# Side-chain swaps in a nanobody against CPXM1

The starting design is a nanobody (VHH) that sits against surface loops of human probable carboxypeptidase X1 (CPXM1). All structures and outcomes here are computed predictions, not laboratory measurements.

Target: TGCPPLGLESLRVSDSRLEASSSQSFGLGPHRGRLNIQSGLEDGDLYDGAWCAEEQDADPWFQVDAGHPTRFSGVITQGRNSVWRYDWVTSYKVQFSNDSRTWWGSRNHSSGMDAVFPANSDPETPVLNLLPEPQVARFIRLLPQTWLQGGAPCLRAEILAC

Starting design: EVQLLESGGGEVQPGGSLRLSCAASGFTFSNYAISWYRQAPGKQREWVSTIYTGGKTNYAESVKGRFTISRDNAKNTLYLQMSSLRAEDTAVYYCARHDYPSGWSFDYWGQGTLVTVKP

The predicted pose of the binder on its target:
Amino acid sequence: TGCPPLGLESLRVSDSRLEASSSQSFGLGPHRGRLNIQSGLEDGDLYDGAWCAEEQDADPWFQVDAGHPTRFSGVITQGRNSVWRYDWVTSYKVQFSNDSRTWWGSRNHSSGMDAVFPANSDPETPVLNLLPEPQVARFIRLLPQTWLQGGAPCLRAEILAC
Amino acid sequence: EVQLLESGGGEVQPGGSLRLSCAASGFTFSNYAISWYRQAPGKQREWVSTIYTGGKTNYAESVKGRFTISRDNAKNTLYLQMSSLRAEDTAVYYCARHDYPSGWSFDYWGQGTLVTVKP
């Protein structure tokens, strides 16, 4: 019944296929937005366990290029894995594209409006959201809508595809 | 604006105790790891203790068993309970907020509070 992971966690999806609207630093870039990725263990490590958009980014997004038309069915998210600070996205929308230029959203069938998915409330617990209707596309974006008060939009993700 | 204000320093005899406080404002205190550092006259600043976002603590070897770090997130305050004080604990004590995994760069620190352990 469930579709398998596309491969963010397993690294089957390479870093070059991950993009974002912005990043606070290289060590919080889209290549860190992979489910279950962990922070560095030492004070001198230059990376942490999530993608984090810049705090001033008014329209944050995290994008995955599947490389070919793909039937997307679900999204799993986690918050930021860090000993230094708490951050997590609390809701997001999902968009799709075939060319990374023209985008359409996952819709709520009942209202006809863009679906808003409840996301995370702690750093580690994964939250699964099945899309209301699977979509065939090459690109998928997660668009954080709300996040932990006083923090920044940060996430780790896996995409389910059949 | 992020501000950290240390207090509670003073003079104490060897073997004595002091409790330091660090009042935080301008940020969501509970979301950050916070540390104590100290600097003795003529020496470089040294790390003393950290309390992490999950509540775990860590201490420099020189203070283990004698100092206890804690925090009260409702009061936006960090504490350092110092006991069994020694002359070598004499220093200005600072609190610092950590924002990025590089422990060598802390974003903000206070003006410090002086602890003097007299013979």
């Amino acid at each position: 019944t469930g579709c398998p992971p596309l491969g963010l966690e397993s690294l089957r999806v390479s870093d070059s296929r991950l993009e974002a609207s912005s990043s606070q630093s290289f060590g919080l870039g889209p290549h860190r937005g992979r489910l279950n990725i962990q922070s560095g263990l030492e004070d001198g490590d230059l990376y942490d366990g999530a993608w984090c958009a810049e705090e001033q980014d008014a329209d944050p997004w995290f994008q995955v290029d599947a490389g070919h038309p793909t039937r997307f069915s679900g999204v799993i998210t986690q918050g930021r894995n860090s000993v230094w600070r708490y951050d997590w996205v609390t809701s997001y929308k999902v968009q799709f594209s075939n060319d990374s230029r023209t985008w359409w959203g996952s819709r709520n069938h009942s209202s006809g409006m863009d679906a808003v998915f409840p996301a995370n409330s702690d750093p580690e617990t994964p939250v699964l959201n099945l899309l209301p209707e699977p979509q065939v596309a090459r690109f998928i974006r997660l668009l954080p809508q709300t996040w932990l008060q006083g923090g920044a939009p940060c996430l780790r993700a896996e995409i389910l595809a059949c | 604006e992020v501000q950290l204000l240390e207090s509670g320093g003073g003079e104490v005899q060897p073997g004595g105790s002091l409790r330091l406080s660090c009042a935080a404002s301008g940020f969501t205190f509970s979301n950050y790891a916070i540390s104590w550092y100290r600097q003795a006259p003529g020496k470089q600043r040294e790390w003393v203790s950290t309390i992490y976002t999950g509540g775990k603590t860590n201490y420099a070897e020189s203070v283990k068993g004698r100092f206890t770090i804690s925090r009260d997130n409702a009061k936006n305050t960090l504490y350092l309970q110092m006991s069994s004080l020694r002359a070598e604990d004499t220093a200005v004590y600072y609190c610092a907020r950590h924002d990025y995994p590089s422990g060598w760069s802390f974003d903000y620190w206070g003006q410090g509070t002086l602890v003097t352990v007299k013979p």

Numbering is sequential along each chain, with no antibody scheme, and residues belong to the binder unless marked as the target's.

The interface centres on target V83, W84, R85 and Y86. N31 and A33 in CDR1 and T53 in CDR2 form backbone-to-backbone hydrogen bonds with this stretch. Y52, H98 and P101 flank target W84, while D99 in CDR3 forms a salt bridge with target R85. Each design modifies, and is compared with, the best so far: the incumbent.

## Design 1

Y32 rests against target R85, D99 pairs with that arginine's charge, and P101 touches target W84. What do Y32→D, D99→E and P101→H do?

Result: A large predicted loss, so the starting design stays. No reliable pose emerges. Disturbing several partners of the central loop may be responsible, but no single swap can be blamed.

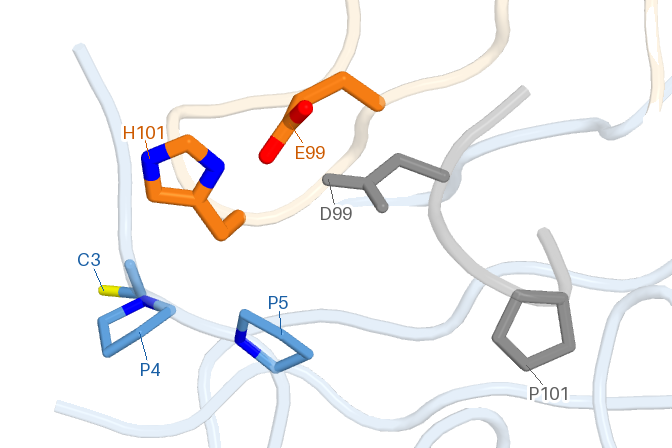
P101→H and D99→E near target C3, P4 and P5, with the old binder overlaid on the new pose (old side chains gray, new orange, target blue). The close-ups each come from a single predicted structure, whose polar contacts are dashed; the text counts only contacts that most of the models share.

## Design 2

N31 lies against target Y86, while T50 and K56 have no lasting contacts. How do N31→H, T50→R and K56→Y fare?

Result: They are predicted to be harmless, and the incumbent stands. H31 additionally reaches target W88 and L148, R50 forms a salt bridge with target D43 and meets target W84, and Y56 stays free. Y100 loses target S25 and L28, which may offset the additions.

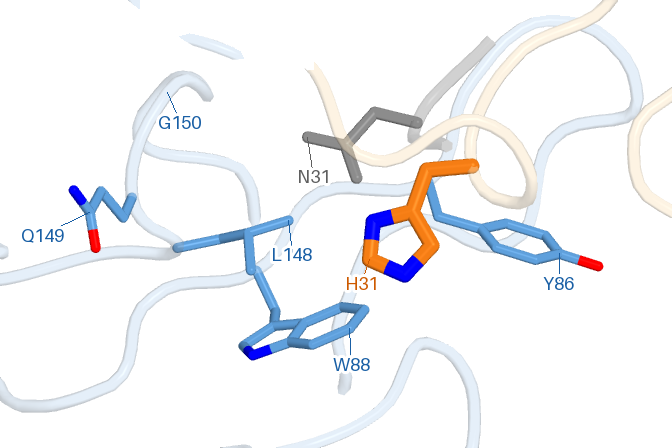
N31→H beside target Y86, W88 and L148.

## Design 3

N31 touches target Y86 and bonds to its backbone. What does N31→Y do alone?

Result: Predicted binding is about the same, and the swap is dropped. The ring extends to target W88 and L148 with the backbone bond intact. However, H98 leaves target W84, Y100 leaves target S25, and R97 nears the like-charged target R85, possibly cancelling any benefit.

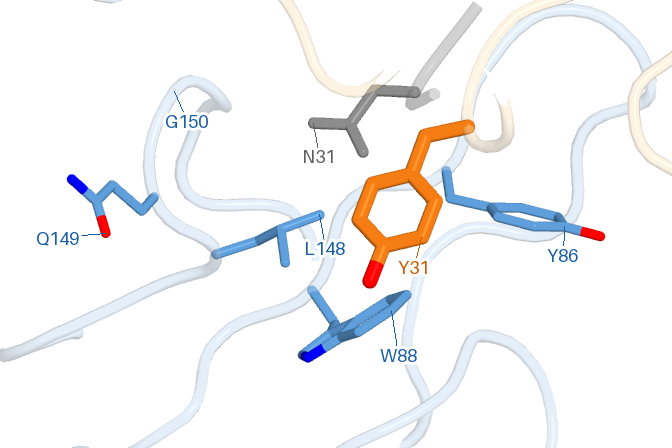
N31→Y beside target Y86, W88 and L148.

## Design 4

N31 contacts target Y86, and S102 has no regular partner. What follows from N31→H with S102→T?

Result: A slight predicted gain makes this the incumbent. H31 adds target L148 and T102 meets target Q24, although Y100 loses target S25. Either larger side chain could help by covering more surface.

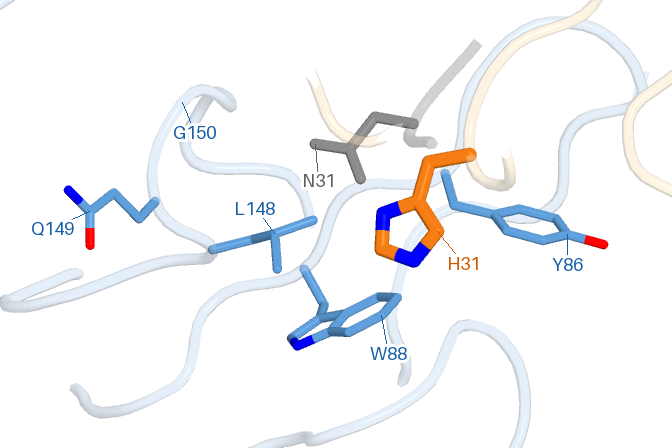
N31→H with target Y86, W88, L148, Q149 and G150.

## Design 5

Y32 leans on target R85, and A33 sits against target W84, bonded backbone to backbone. What about Y32→W with A33→I?

Result: The pair is predicted to be severely damaging and is discarded. Without a dependable pose, contacts cannot explain why. Extra bulk may keep the two backbones from approaching closely.

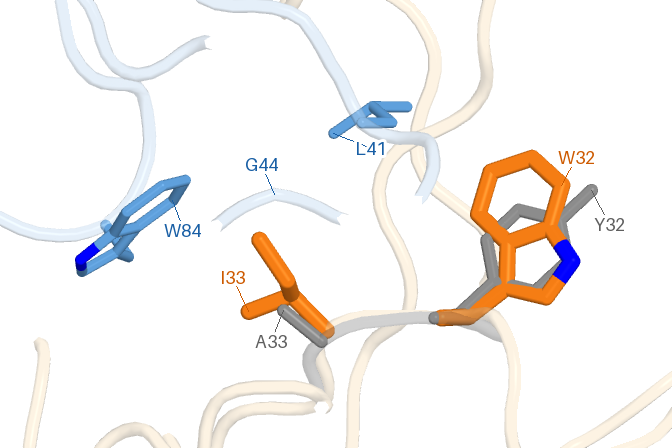
A33→I and Y32→W with target L41, G44 and W84, the old binder overlaid on the new pose.

## Design 6

T50 grazes target W84, and T102 touches target Q24. How do T50→R and T102→R change things?

Result: Predicted binding is stronger, and both swaps join the incumbent. R50 pairs with target D43 and lies against target W84, while R102 only brushes target D43, L46 and W84. Arginine's long chain and positive tip suit an aromatic ring beside an acid, making R50 the likelier contributor, though the same contacts brought no net gain in Design 2.

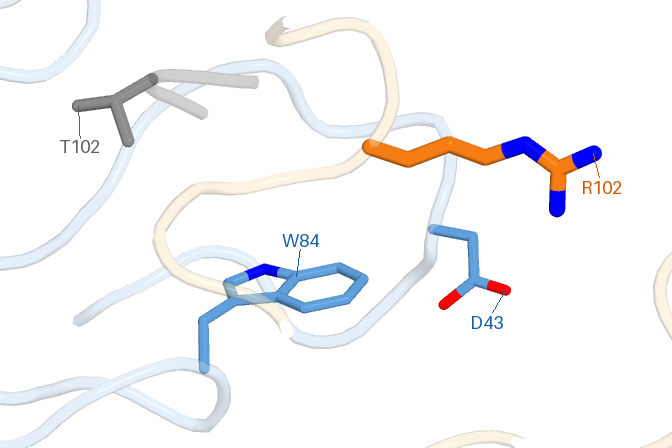
T102→R with target D43 and W84, the old binder overlaid on the new pose.

## Design 7

S105 in CDR3 makes no sustained target contact. What is the effect of S105→D?

Result: It is predicted to be tolerated, leaving the incumbent in place. D105 also finds no partner, which probably explains the indifference. Elsewhere, N58 hydrogen-bonds to target D43, and D99 approaches the similarly negative target E55.

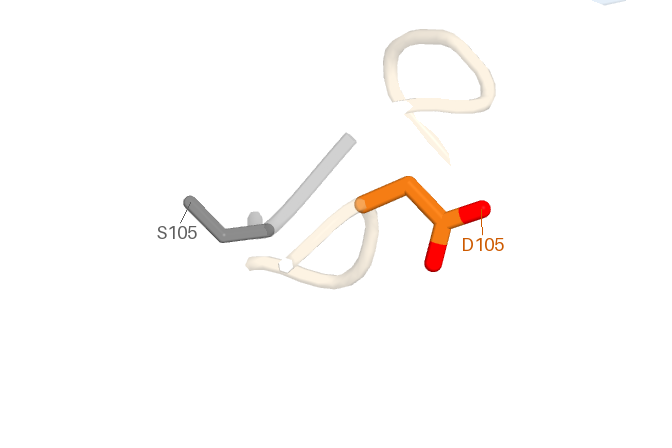
S105→D, with no target residue near enough to draw.

## Design 8

N58 in CDR2 skims target D43, and S105 is unengaged. What do N58→K and S105→D produce?

Result: The predicted effect is neutral, and neither is kept. K58 forms a salt bridge with target D43, and D105 remains free. With R50 already available to that acid, another positive charge may add little.

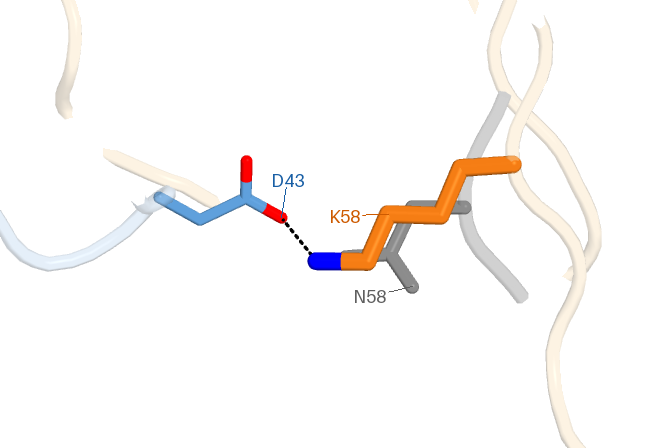
N58→K beside target D43.

## Design 9

H31 covers target Y86, W88 and L148, while R102 lightly touches target D43, L46 and W84. How do H31→Y and R102→S fare?

Result: Together they are predicted to be slightly advantageous, giving a new incumbent. Y31 keeps the same partners, and S102 just reaches target L46. Tyrosine may fill the hydrophobic patch better, but the contacts do not reveal which swap matters.

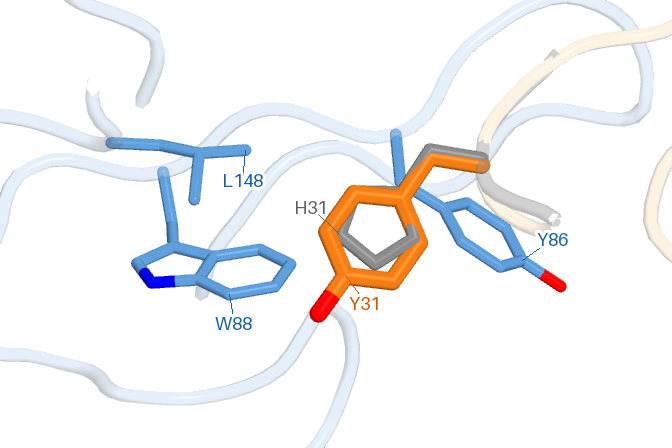
H31→Y beside target Y86, W88 and L148.

## Design 10

S102 grazes target L46, and W104 has no stable contact. What happens with S102→R and W104→Y?

Result: Predicted binding hardly changes, so the incumbent remains. Neither new side chain settles on the target, suggesting that this part of CDR3 is peripheral.

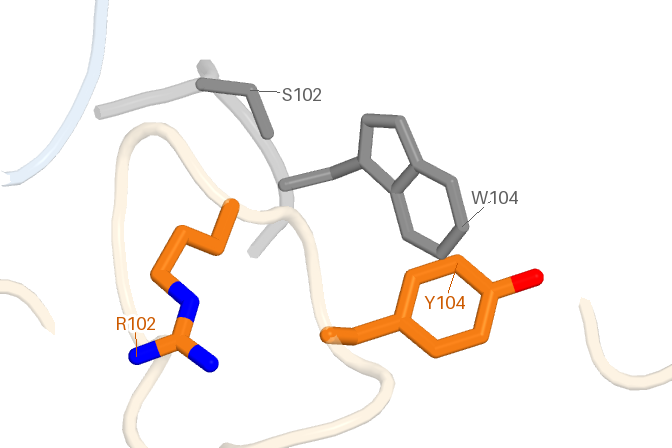
S102→R and W104→Y, with the old binder overlaid on the new pose and no target residue close enough to draw.

## Design 11

A33 nestles against target W84, while Y52 touches target V83 and W84 and hydrogen-bonds to target D43. What do A33→M and Y52→R do?

Result: The predicted effect is strongly negative, and both are rejected. M33 retains alanine's contacts, but R52 trades tyrosine's for a bond to the target L41 backbone. The pose shifts, R50 and T53 leave target W84, and T53 loses its backbone pairing with target V83. Crowding at 33, the missing ring at 52, or both could be the cause.

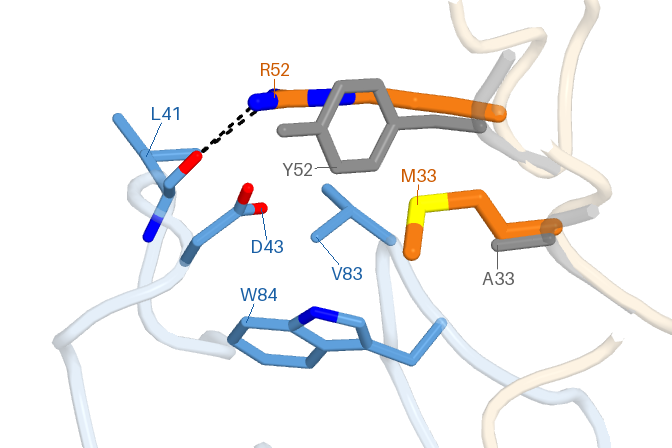
Y52→R and A33→M among target L41, D43, V83 and W84.

## Design 12

K56 and S105 lack steady partners, and S102 brushes target L46. What comes of K56→R, S102→R and S105→D?

Result: The set is predicted to be harmless but is not adopted. R56 touches target L41 and bonds to its backbone, R102 reaches target S25 and D45, and D105 stays free. These additions may be offset as T53 loses target W84 and Y100 loses target L28.

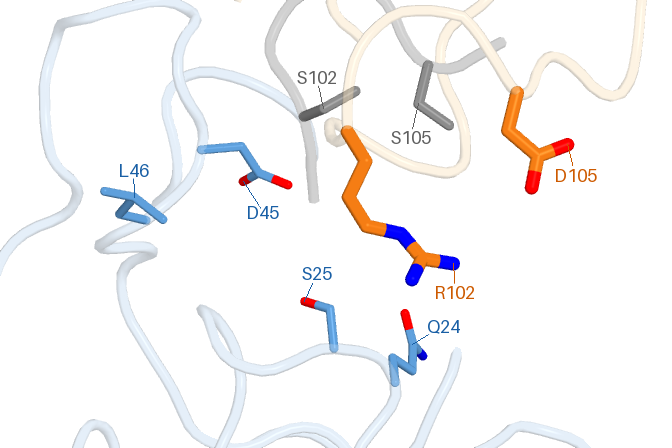
S102→R and S105→D with target Q24, S25, D45 and L46.

## Design 13

Y31 lies across target Y86, W88 and L148, N58 skims target D43, and W104 is unengaged. How do Y31→H, N58→K and W104→Y compare?

Result: There is no clear predicted gain or loss, and the incumbent holds. H31 gives up target W88, K58 forms a salt bridge with target E42, Y104 finds no partner, and Y52 loses its bond to target D43. These changes plausibly balance.

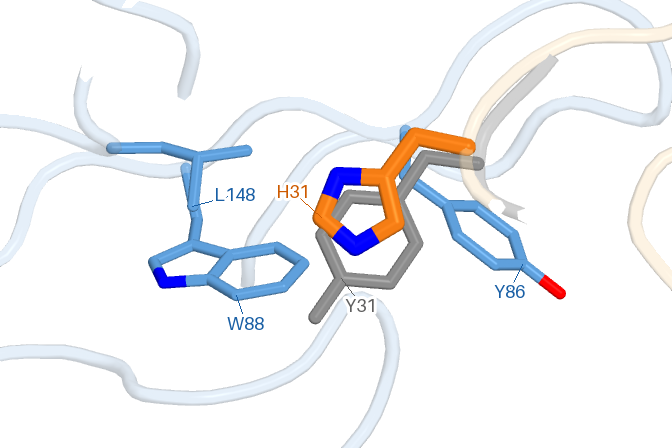
Y31→H beside target Y86, W88 and L148.

## Design 14

H98 in CDR3 rests against target W84. What does H98→Y do?

Result: The swap is predicted to be tolerated, without displacing the incumbent. Y98 also meets target W84, suggesting that either ring can serve here.

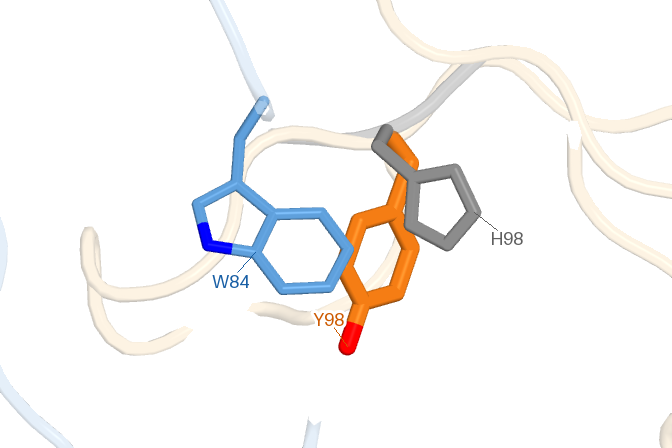
H98→Y beside target W84.

## What the predictions favor

The best overall is Design 9, with far stronger predicted binding than the start and a moderately confident interface.

Final design: EVQLLESGGGEVQPGGSLRLSCAASGFTFSYYAISWYRQAPGKQREWVSRIYTGGKTNYAESVKGRFTISRDNAKNTLYLQMSSLRAEDTAVYYCARHDYPSGWSFDYWGQGTLVTVKP

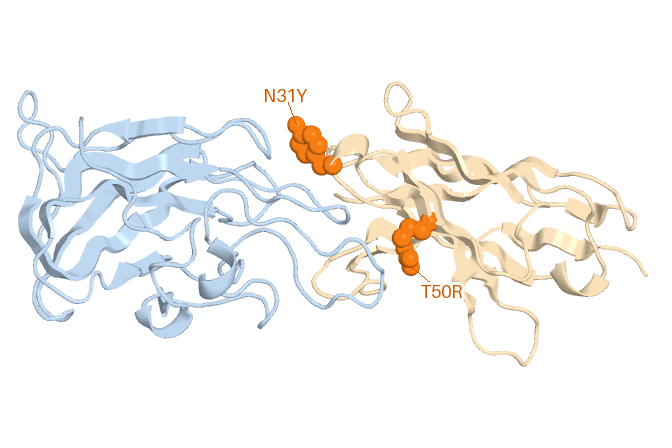
The final complex, with the target pale blue, the binder pale orange, and the changed side chains (N31→Y, T50→R) as orange spheres.

Only N31→Y and T50→R separate it from the start. Since N31→Y alone is predicted to be neutral, R50 appears important, at least alongside Y31.

The predictions favor a binder that holds the target's V83–Y86 loop through backbone bonds from positions 31, 33 and 53. They favor tyrosine or histidine at 31, facing target Y86, W88 and L148, combined with arginine at 50, reaching target D43 and W84. Around these sit Y32 against target R85, a small A33 and an aromatic Y52 against target W84, and histidine or tyrosine at 98.

Added charges at 56, 58, 102 and 105 show no clear predicted benefit of their own. Above all, avoid combined swaps at the centre: enlarging A33 while replacing Y32 or Y52, or changing Y32, D99 and P101 together, brings large predicted losses.